Nanobody mutants against the Cas4 exonuclease

The target was Cas4, a bacterial CRISPR-associated exonuclease, and the sequence used may represent one domain of it. The binding site was a mostly helical surface with some adjoining loops.

Target sequence: MFTEDDFILISALQHYIYCPRQCGLIHVDDVWNENLFTVRGQILHDKVDTDTYETRGDVKTVRGLRIHSFNYGIVGRCDVVEFKRINKEGDSGFHRNDSEEVLPVEFKSGEPKEDISDKVQLCAQVLCLEEMLSTQISKGMFFYGKIRRRNPIEIDDELRNQTEQVIASVREIVSSKTVPTAEYSAKCRNCSLIDICQPKALNKRKLKNYISGLYTA

Starting nanobody (VHH): EVQLVESGGGLVQPGGSLRLSCTTSTSIDSFYLMGWYRQAPGKQRELVASITRVGLTNYADSMKGRFTISRDNARNTVFLEMNNLTTEDTAVYYCNARLRKGPSDEDEYWGQGTQVTVSS

Structure prediction before any mutation:
């Protein structure tokens, strides 16, 4: 069990997959702008059970749900979570605590082009929801707004294992307070973080701009 | 300039195996994601498998258990081991690499492709 002080952002998982040194530069070195600290504080402060929803037929929809897991020590936000009532019986009433199928939906801009880093993020959201709601979730969803297409993703044991490995790796980086070293300059020549990854010449303005770009749609 | 060179394609009998190789002109650590796609005649190009710089793998559902993607940094090479091949695996196989340049900016590179033909 982790405490709220030990939580890492789900977004750090994607940064790690892109580049472990990038993950360390953003989440270990304390060069973050104040907005990122404010966002993290809001996430921890806003851990609430939401009873607010929109209903269309048998589906309840919650938007912008803040999520966490004490078991994994992660925190984040789902764009949309859908709750579909399971209608196996001649039920004359629908109650909030009845059996419901839970489906996290991650909104994607642009073309359908998800990769394993997107799947790990979605799986981490599933791990949080399973803990928060005491349920099992076998699928997540990507929604591509430009073409209005839903793409279901199976949350199988392999993806769960990969997600747990990434969580553990990011936690090791953050808890050790050691930014991964590498021969990144030779291998990262075309990387947009090249100016930031040169640690002795770290430009706080360039890092702040890059971090801000990660949180815009 | 980034170049991706595939090799290892050819003619194989059903039930056979092949190992495809994709060698890059730059270190494969430059790419956050590398993978294999295939295109059969008259069909759209589809993902076969991908592997991240940190070793996470992703397979298309239909490739379950038969194909294995791996990487060898020392050789600047990504491999696709294909086992128990069927005629439905006949296609041109393309190497793909993605270089992340920023939060919403990446370059994508393709090889020329290597033909795999499964036929008795």
């Amino acid at each position: 069990m982790f405490t709220e002080d030990d939580f890492i952002l789900i977004s750090a998982l994607q940064h790690y997959i892109y580049c472990p040194r990038q993950c360390g530069l953003i989440h270990v070195d304390d060069v973050w702008n104040e907005n990122l600290f404010t966002v993290r504080g809001q996430i921890l402060h806003d851990k609430v059970d939401t009873d607010t929803y929109e209903t269309r037929g048998d589906v309840k929809t919650v938007r912008g749900l803040r999520i966490h897991s004490f078991n994994y020590g992660i925190v984040g936000r789902c764009d949309v979570v859908e709750f579909k009532r399971i209608n196996k019986e001649g039920d004359s009433g629908f109650h909030r605590n009845d059996s419901e199928e839970v489906l996290p939906v991650e909104f994607k801009s642009g073309e359908p082009k998800e990769d394993i880093s997107d799947k790990v993020q979605l799986c981490a959201q599933v791990l949080c929801l399973e803990e928060m709601l005491s349920t099992q979730i076998s699928k997540g969803m990507f929604f591509y707004g430009k073409i209005r297409r839903r793409n279901p993703i199976e949350i199988d044991d392999e993806l769960r294992n990969q997600t747990e490995q990434v969580i553990a790796s990011v936690r090791e980086i953050v808890s050790s307070k050691t930014v991964p070293t590498a021969e990144y300059s030779a291998k990262c020549r075309n990387c947009s973080l090249i100016d930031i990854c040169q640690p002795k010449a770290l430009n706080k303005r360039k890092l702040k701009n890059y971090i801000s770009g990660l949180y815009t749609a | 300039e980034v170049q991706l060179v595939e090799s290892g394609g050819g003619l194989v009998q059903p039930g056979g195996s092949l190992r495809l190789s994709c060698t890059t002109s730059t270190s494969i650590d430059s790419f956050y994601l590398m993978g294999w796609y295939r295109q059969a005649p008259g069909k759209q190009r589809e993902l076969v498998a991908s592997i991240t710089r940190v070793g996470l793998t992703n397979y298309a559902d239909s490739m379950k258990g038969r194909f294995t993607i791996s990487r060898d940094n020392a050789r600047n090479t990504v491999f696709l081991e294909m086992n128990n091949l069927t005629t439905e695996d006949t296609a041109v196989y393309y190497c793909n690499a993605r270089l992340r340049k920023g939060p919403s900016d990446e370059d994508e590179y393709w090889g020329q492709g290597t033909q795999v033909t499964v036929s008795s």

Residues were numbered sequentially along each chain, not by an antibody scheme. All structures and outcomes were computed, and none was checked by experiment.

In the starting model, the binder's CDR2 lay across target residues Y16 to P20 and reached I116, K119, Q162 and V166. CDR1 met target Y18, D115 and K187, while CDR3 touched target Y18, K113, N190, S192 and L214.

The binder with N to D at position 58 was predicted to outbind the starting design by a wide margin. In CDR2, N58 had rested against target I116 and K119 and hydrogen bonded to the lysine. Aspartate, almost the same shape, kept that packing and formed a salt bridge with K119, so the added charge probably explained the gain. This mutant became the best design so far.

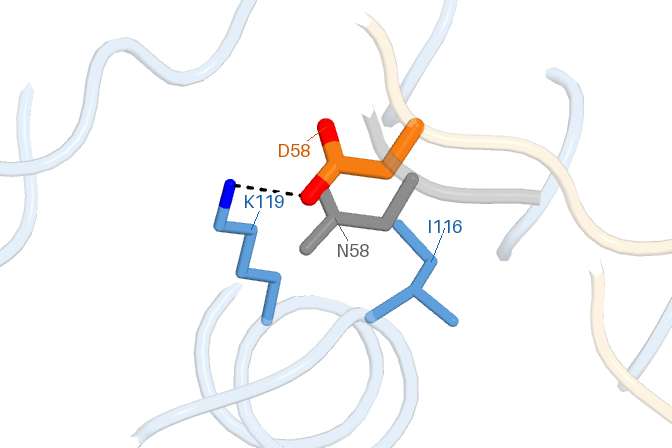
N to D at position 58, with the old side chain in gray, the new one in orange, and target I116 and K119 in blue. The close-ups each come from a single predicted structure, whose polar contacts are dashed; only those that persist from model to model count as bonds in the text.

The binder bearing V to W at position 54 and K to L at position 101 was modelled to engage the target far less tightly than the best design so far. V54 in CDR2 had nestled among target Y16, I17 and P20, whereas K101 in CDR3 had only grazed target N190. The mutant could not be placed reliably and was dropped. Tryptophan may have been too large for the valine's niche, but neither mutation was tested alone.

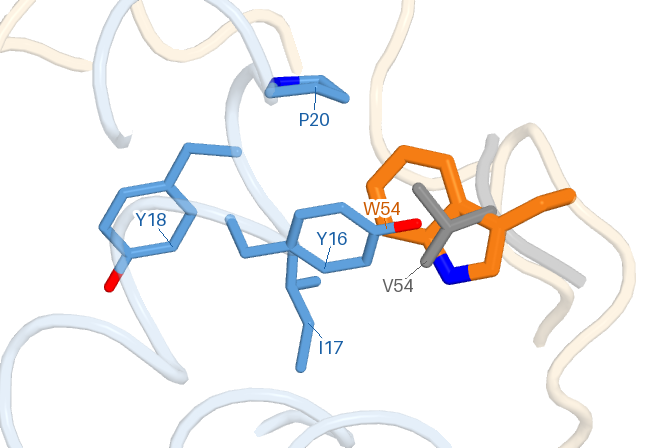
V to W at position 54, beside target Y16, I17, Y18 and P20.

With D to L at position 58, the predicted association deteriorated sharply. No dependable bound structure emerged. Leucine resembles aspartate in size and branching but cannot pair with target K119, which suggested that bulk alone did not satisfy this position. D58 stayed.

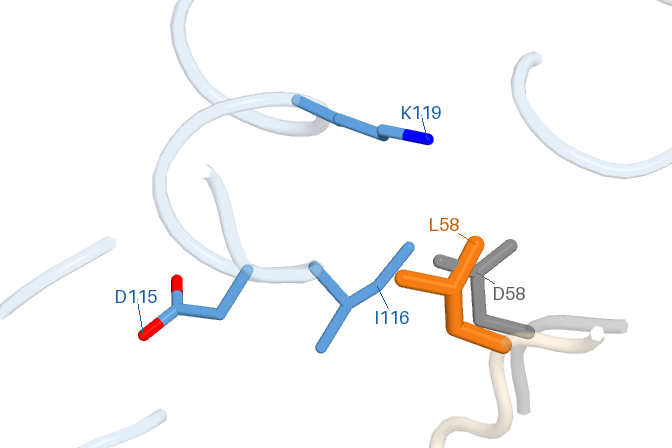
D to L at position 58, near target D115, I116 and K119.

Computed affinity after D to I at position 58 stood far below that of the best design so far. The binding mode was again uncertain. Isoleucine might have seemed a fair partner for target I116, but it too removed the salt bridge, and a nonpolar group probably made a poor neighbour for the charged tip of target K119.

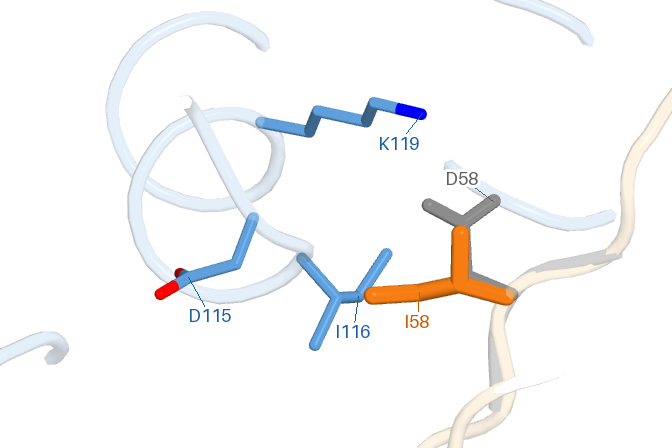
D to I at position 58, overlaid on the earlier pose with target D115, I116 and K119.

The binder with S to D at position 30 and P to W at position 103 was predicted to outbind the best design so far. In CDR1, S30 had only brushed target K187, whereas D30 lay against target A186 and hydrogen bonded to its backbone. In CDR3, P103 had lacked a consistent partner, and the larger W103 reached target H15. Either new contact could have helped, and both mutations were carried forward.

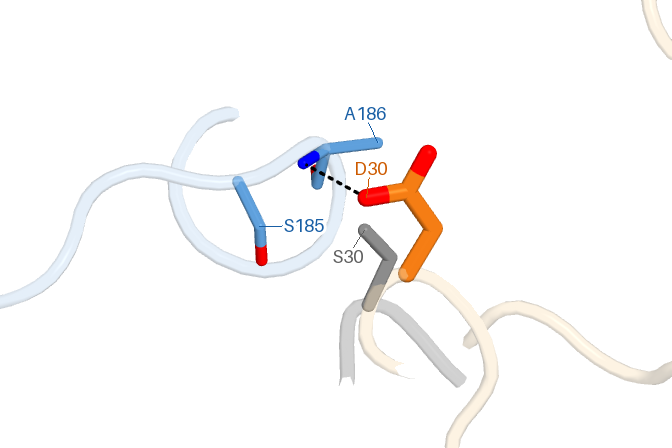
S to D at position 30, next to target S185 and A186.

The binder bearing T to I at position 57 and D to R at position 58 was expected to hold the target much less tightly than the best design so far. It gave no trustworthy pose and was set aside. T57 had bonded to target Q162 through its backbone, which isoleucine could in principle also do. Arginine put a positive charge where aspartate had paired with target K119, making it the likelier cause, though this was not isolated.

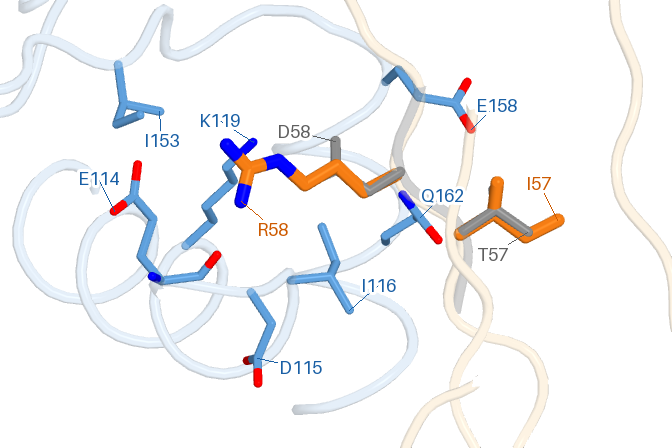
T to I at position 57 and D to R at position 58, overlaid on the earlier pose near target I116, K119, E158 and Q162.

With L to F at position 33 and D to Q at position 58, the modelled association weakened greatly. In CDR1, position 33 traded a faint contact with target D115 for one with E114. Q58 hydrogen bonded to target K119 but lost the salt bridge and the packing against I116 and K119. Binder L47, K64 and R98 gained contacts with target E114, E158 and K113, respectively, without rescuing the mutant. The result fitted a preference for negative charge at 58, although F33 may have contributed.

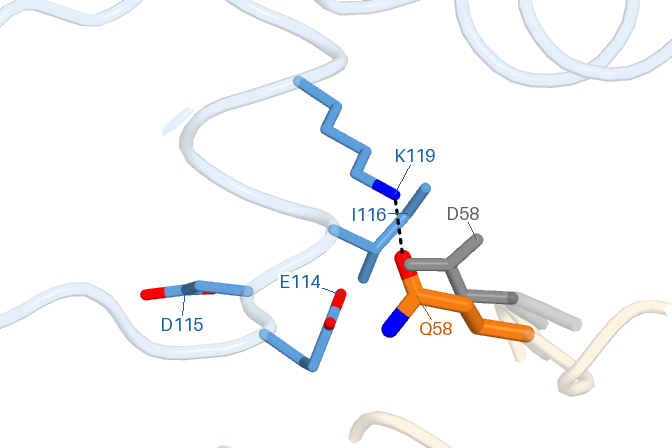
D to Q at position 58, among target E114, D115, I116 and K119.

Predicted affinity after L to P at position 99 and S to D at position 104 stood above that of the best design so far. L99 had leaned on target A186, but P99 made no lasting contact, and neither serine nor aspartate at 104 did. The binder shifted on the target, and its R100 lost a salt bridge to target D115. These changes did not explain the gain, though proline restricts the backbone and may have reshaped CDR3. Both mutations were kept.

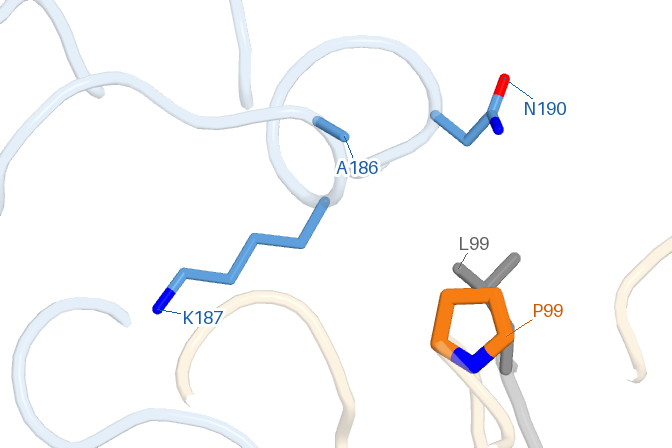
L to P at position 99, with target A186, K187 and N190.

The binder with R to K at position 100 roughly matched the best design so far in predicted binding. In CDR3, arginine had skimmed target Y18 and N190, and lysine settled against N190. Binder K101 also came near the like-charged target K108. Exchanging one long, positive side chain for another at a light contact seemed to matter little, and R100 was retained.

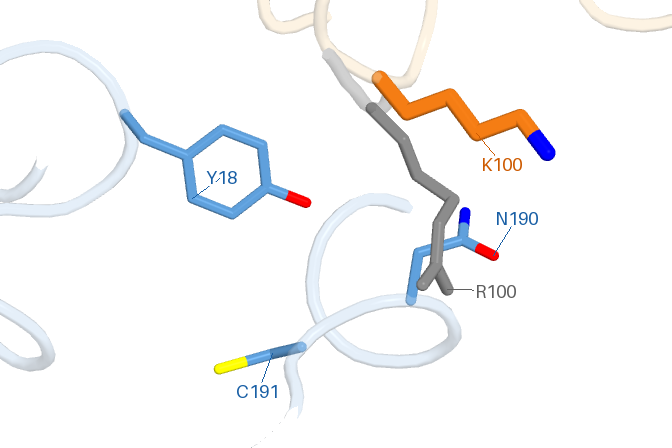
R to K at position 100, beside target Y18, N190 and C191.

The binder bearing Y to E at position 32 was computed to engage the target far less tightly than the best design so far. This CDR1 tyrosine had covered target I17, Y18 and D115 while hydrogen bonding to D115 and S117. Glutamate kept only the Y18 contact. Losing both the ring and its hydroxyl donor probably accounted for the drop, perhaps worsened by a negative charge near target D115. Y32 stayed.

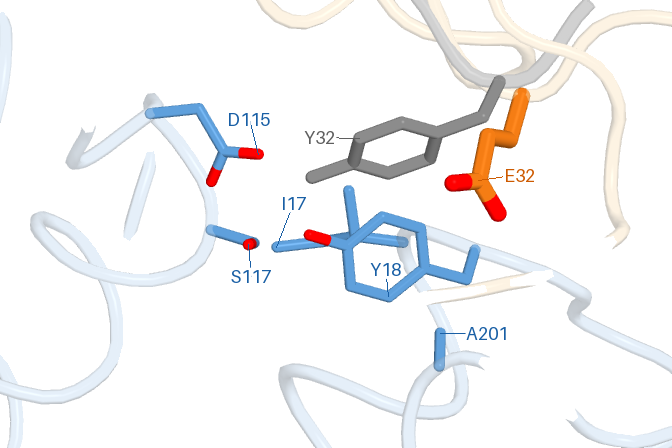
Y to E at position 32, near target I17, Y18, D115 and S117.

With D to F at position 29, the predicted association deteriorated severely. Neither residue at this CDR1 position held a steady contact, although D29 had paired with target K187 in the starting model. The pose moved, binder Y32 lost its packing on target Y18 and its hydrogen bond to D115, and binder K101 approached target K108. The harm therefore appeared indirect, possibly through a rearranged CDR1, and the mutation was discarded.

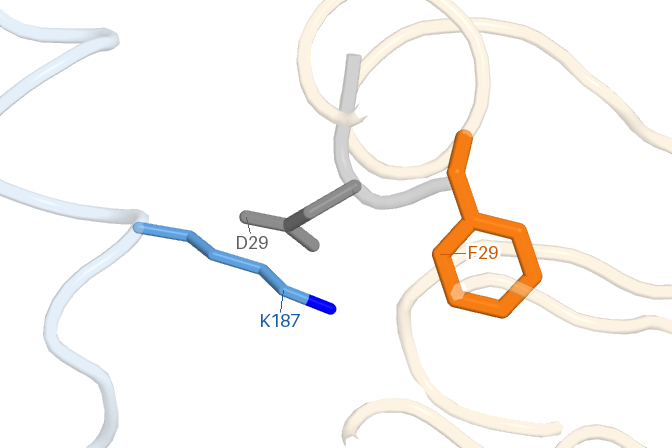
D to F at position 29 near target K187, with the earlier binder overlaid on the new pose.

Modelled affinity after L to S at position 56 fell far below that of the best design so far. L56 in CDR2 had bridged target I17, I116, Q162 and V166, a largely hydrophobic patch assembled from distant parts of the sequence. The mutant found no reliable placement. Small, polar serine presumably could not fill that space, and leucine was retained.

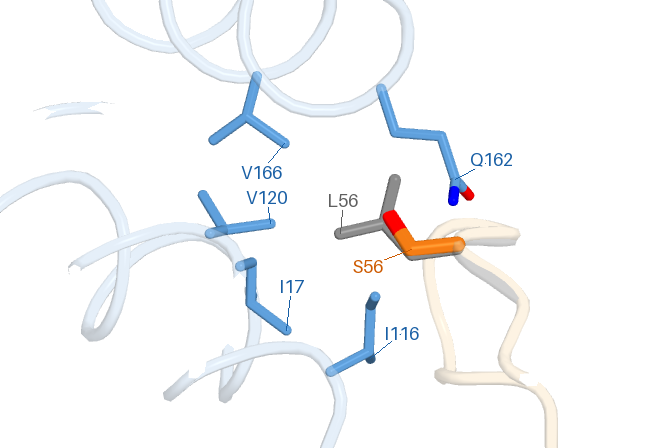
L to S at position 56, overlaid on the earlier pose with target I17, I116, V120, Q162 and V166.

The binder with R to K at position 100 and E to D at position 106 was predicted to do about as well as the best design so far. K100 again rested on target N190, with binder K101 near target K108. Neither acidic residue at CDR3 position 106 engaged the target consistently, so shortening it apparently cost nothing. Neither mutation was adopted.

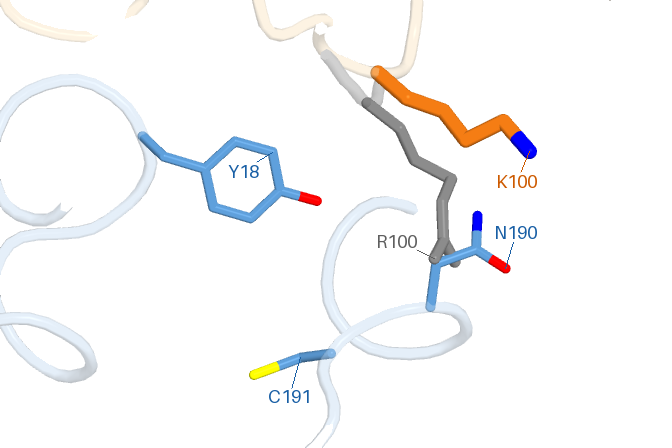
R to K at position 100 in the double mutant, with target Y18, N190 and C191.

The binder bearing T to L at position 57 and W to H at position 103 was expected to engage the target about as tightly as the best design so far. The hydrogen bond from position 57 to target Q162 survived, as suited a backbone interaction. W103 had by then lost its contact with target H15, and histidine found no partner either. Binder K101 again sat near target K108. The pair was not carried forward.

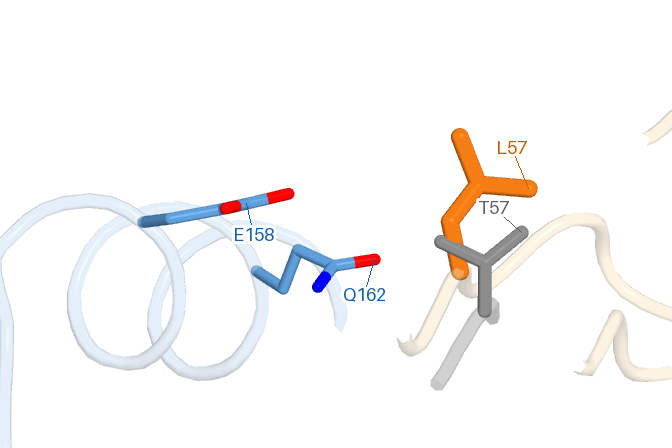
T to L at position 57, beside target E158 and Q162.

With L to F at position 33 and T to N at position 52, the computed association became much weaker. F33 lost the leucine's marginal contact with target D115. In CDR2, T52 had pressed against target I17, whereas N52 only brushed I17 and I116. The more polar asparagine may have suited these isoleucines poorly, but both mutants containing F33 had fared badly, so the cause stayed unresolved. Binder K101 neared target K108 here too, as it had in neutral mutants. Both mutations were dropped.

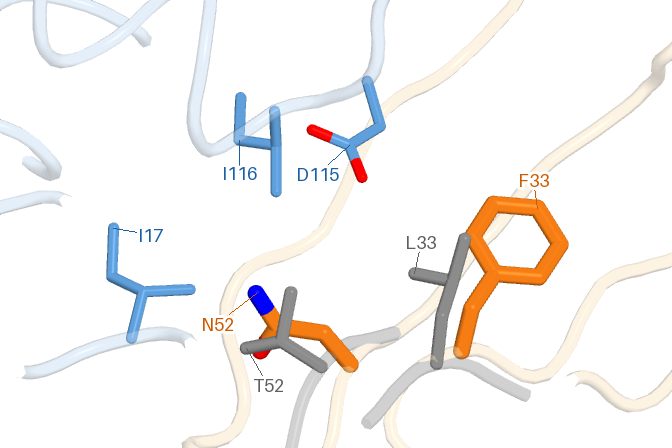
L to F at position 33 and T to N at position 52, with target I17, D115 and I116.

Predicted affinity after T to N at position 57 and R to T at position 100 stood about level with that of the best design so far. N57 preserved the backbone bond to target Q162, and T100 lay against target Y18, which arginine had only skimmed. Position 100 thus seemed not to need a positive charge. The design was left unchanged.

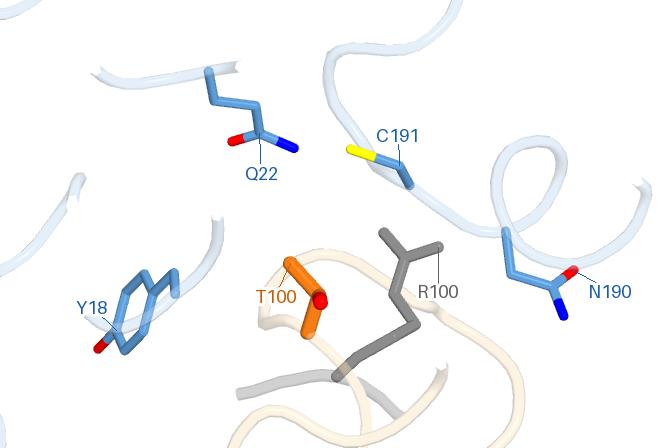
R to T at position 100, near target Y18, Q22, N190 and C191.

The binder with D to Y at position 30 and R to Y at position 53 approximately matched the best design so far in modelled binding. The pose shifted, and Y30 gave up the hydrogen bond that D30 had by then formed with target S185. R53 in CDR2 had bonded to the backbone of target Y18 and lain against the like-charged K187, while Y53 rested on target P20. Lost hydrogen bonds may have been offset by new packing and less repulsion. Neither mutation was kept.

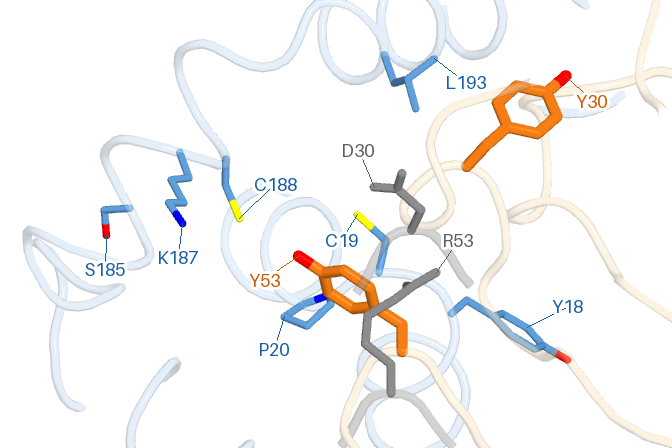
D to Y at position 30 and R to Y at position 53, with target Y18, P20, S185 and K187.

The best design overall carried S to D at position 30, N to D at position 58, L to P at position 99, P to W at position 103 and S to D at position 104. It was predicted to bind far better than the starting nanobody, with a confidently modelled interface.

Final sequence: EVQLVESGGGLVQPGGSLRLSCTTSTSIDDFYLMGWYRQAPGKQRELVASITRVGLTDYADSMKGRFTISRDNARNTVFLEMNNLTTEDTAVYYCNARPRKGWDDEDEYWGQGTQVTVSS

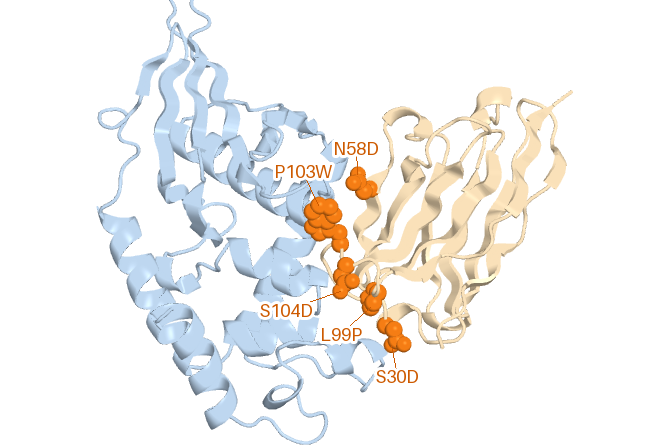
The whole final complex, with the target in pale blue, the binder in pale orange, and side chains that differ from the start as orange spheres.

The predictions favored an interface carried by the binder's CDR2 and Y32. Aspartate suited position 58, where it paired with target K119. Leucine at 56 filled the patch around target I17, I116 and V166, and tyrosine at 32 combined packing on target I17 and Y18 with hydrogen bonds to D115 and S117. The compact V54 and T52 also appeared well matched to the surface around target I17, though that evidence came from double mutants. In the final model, binder K101 formed salt bridges with target D115 and D118, and framework K64 with target D156, but neither was tested alone.

The predictions also favored D30 with W103, and P99 with D104, as pairs, while binder positions 57, 100 and 106 tolerated some variation. They argued against neutral or positive residues at 58, a small polar residue at 56, an acid at 32 and, less certainly, bulk at 54. Phenylalanine at 29 was also one to avoid, even though that position had no steady contact of its own.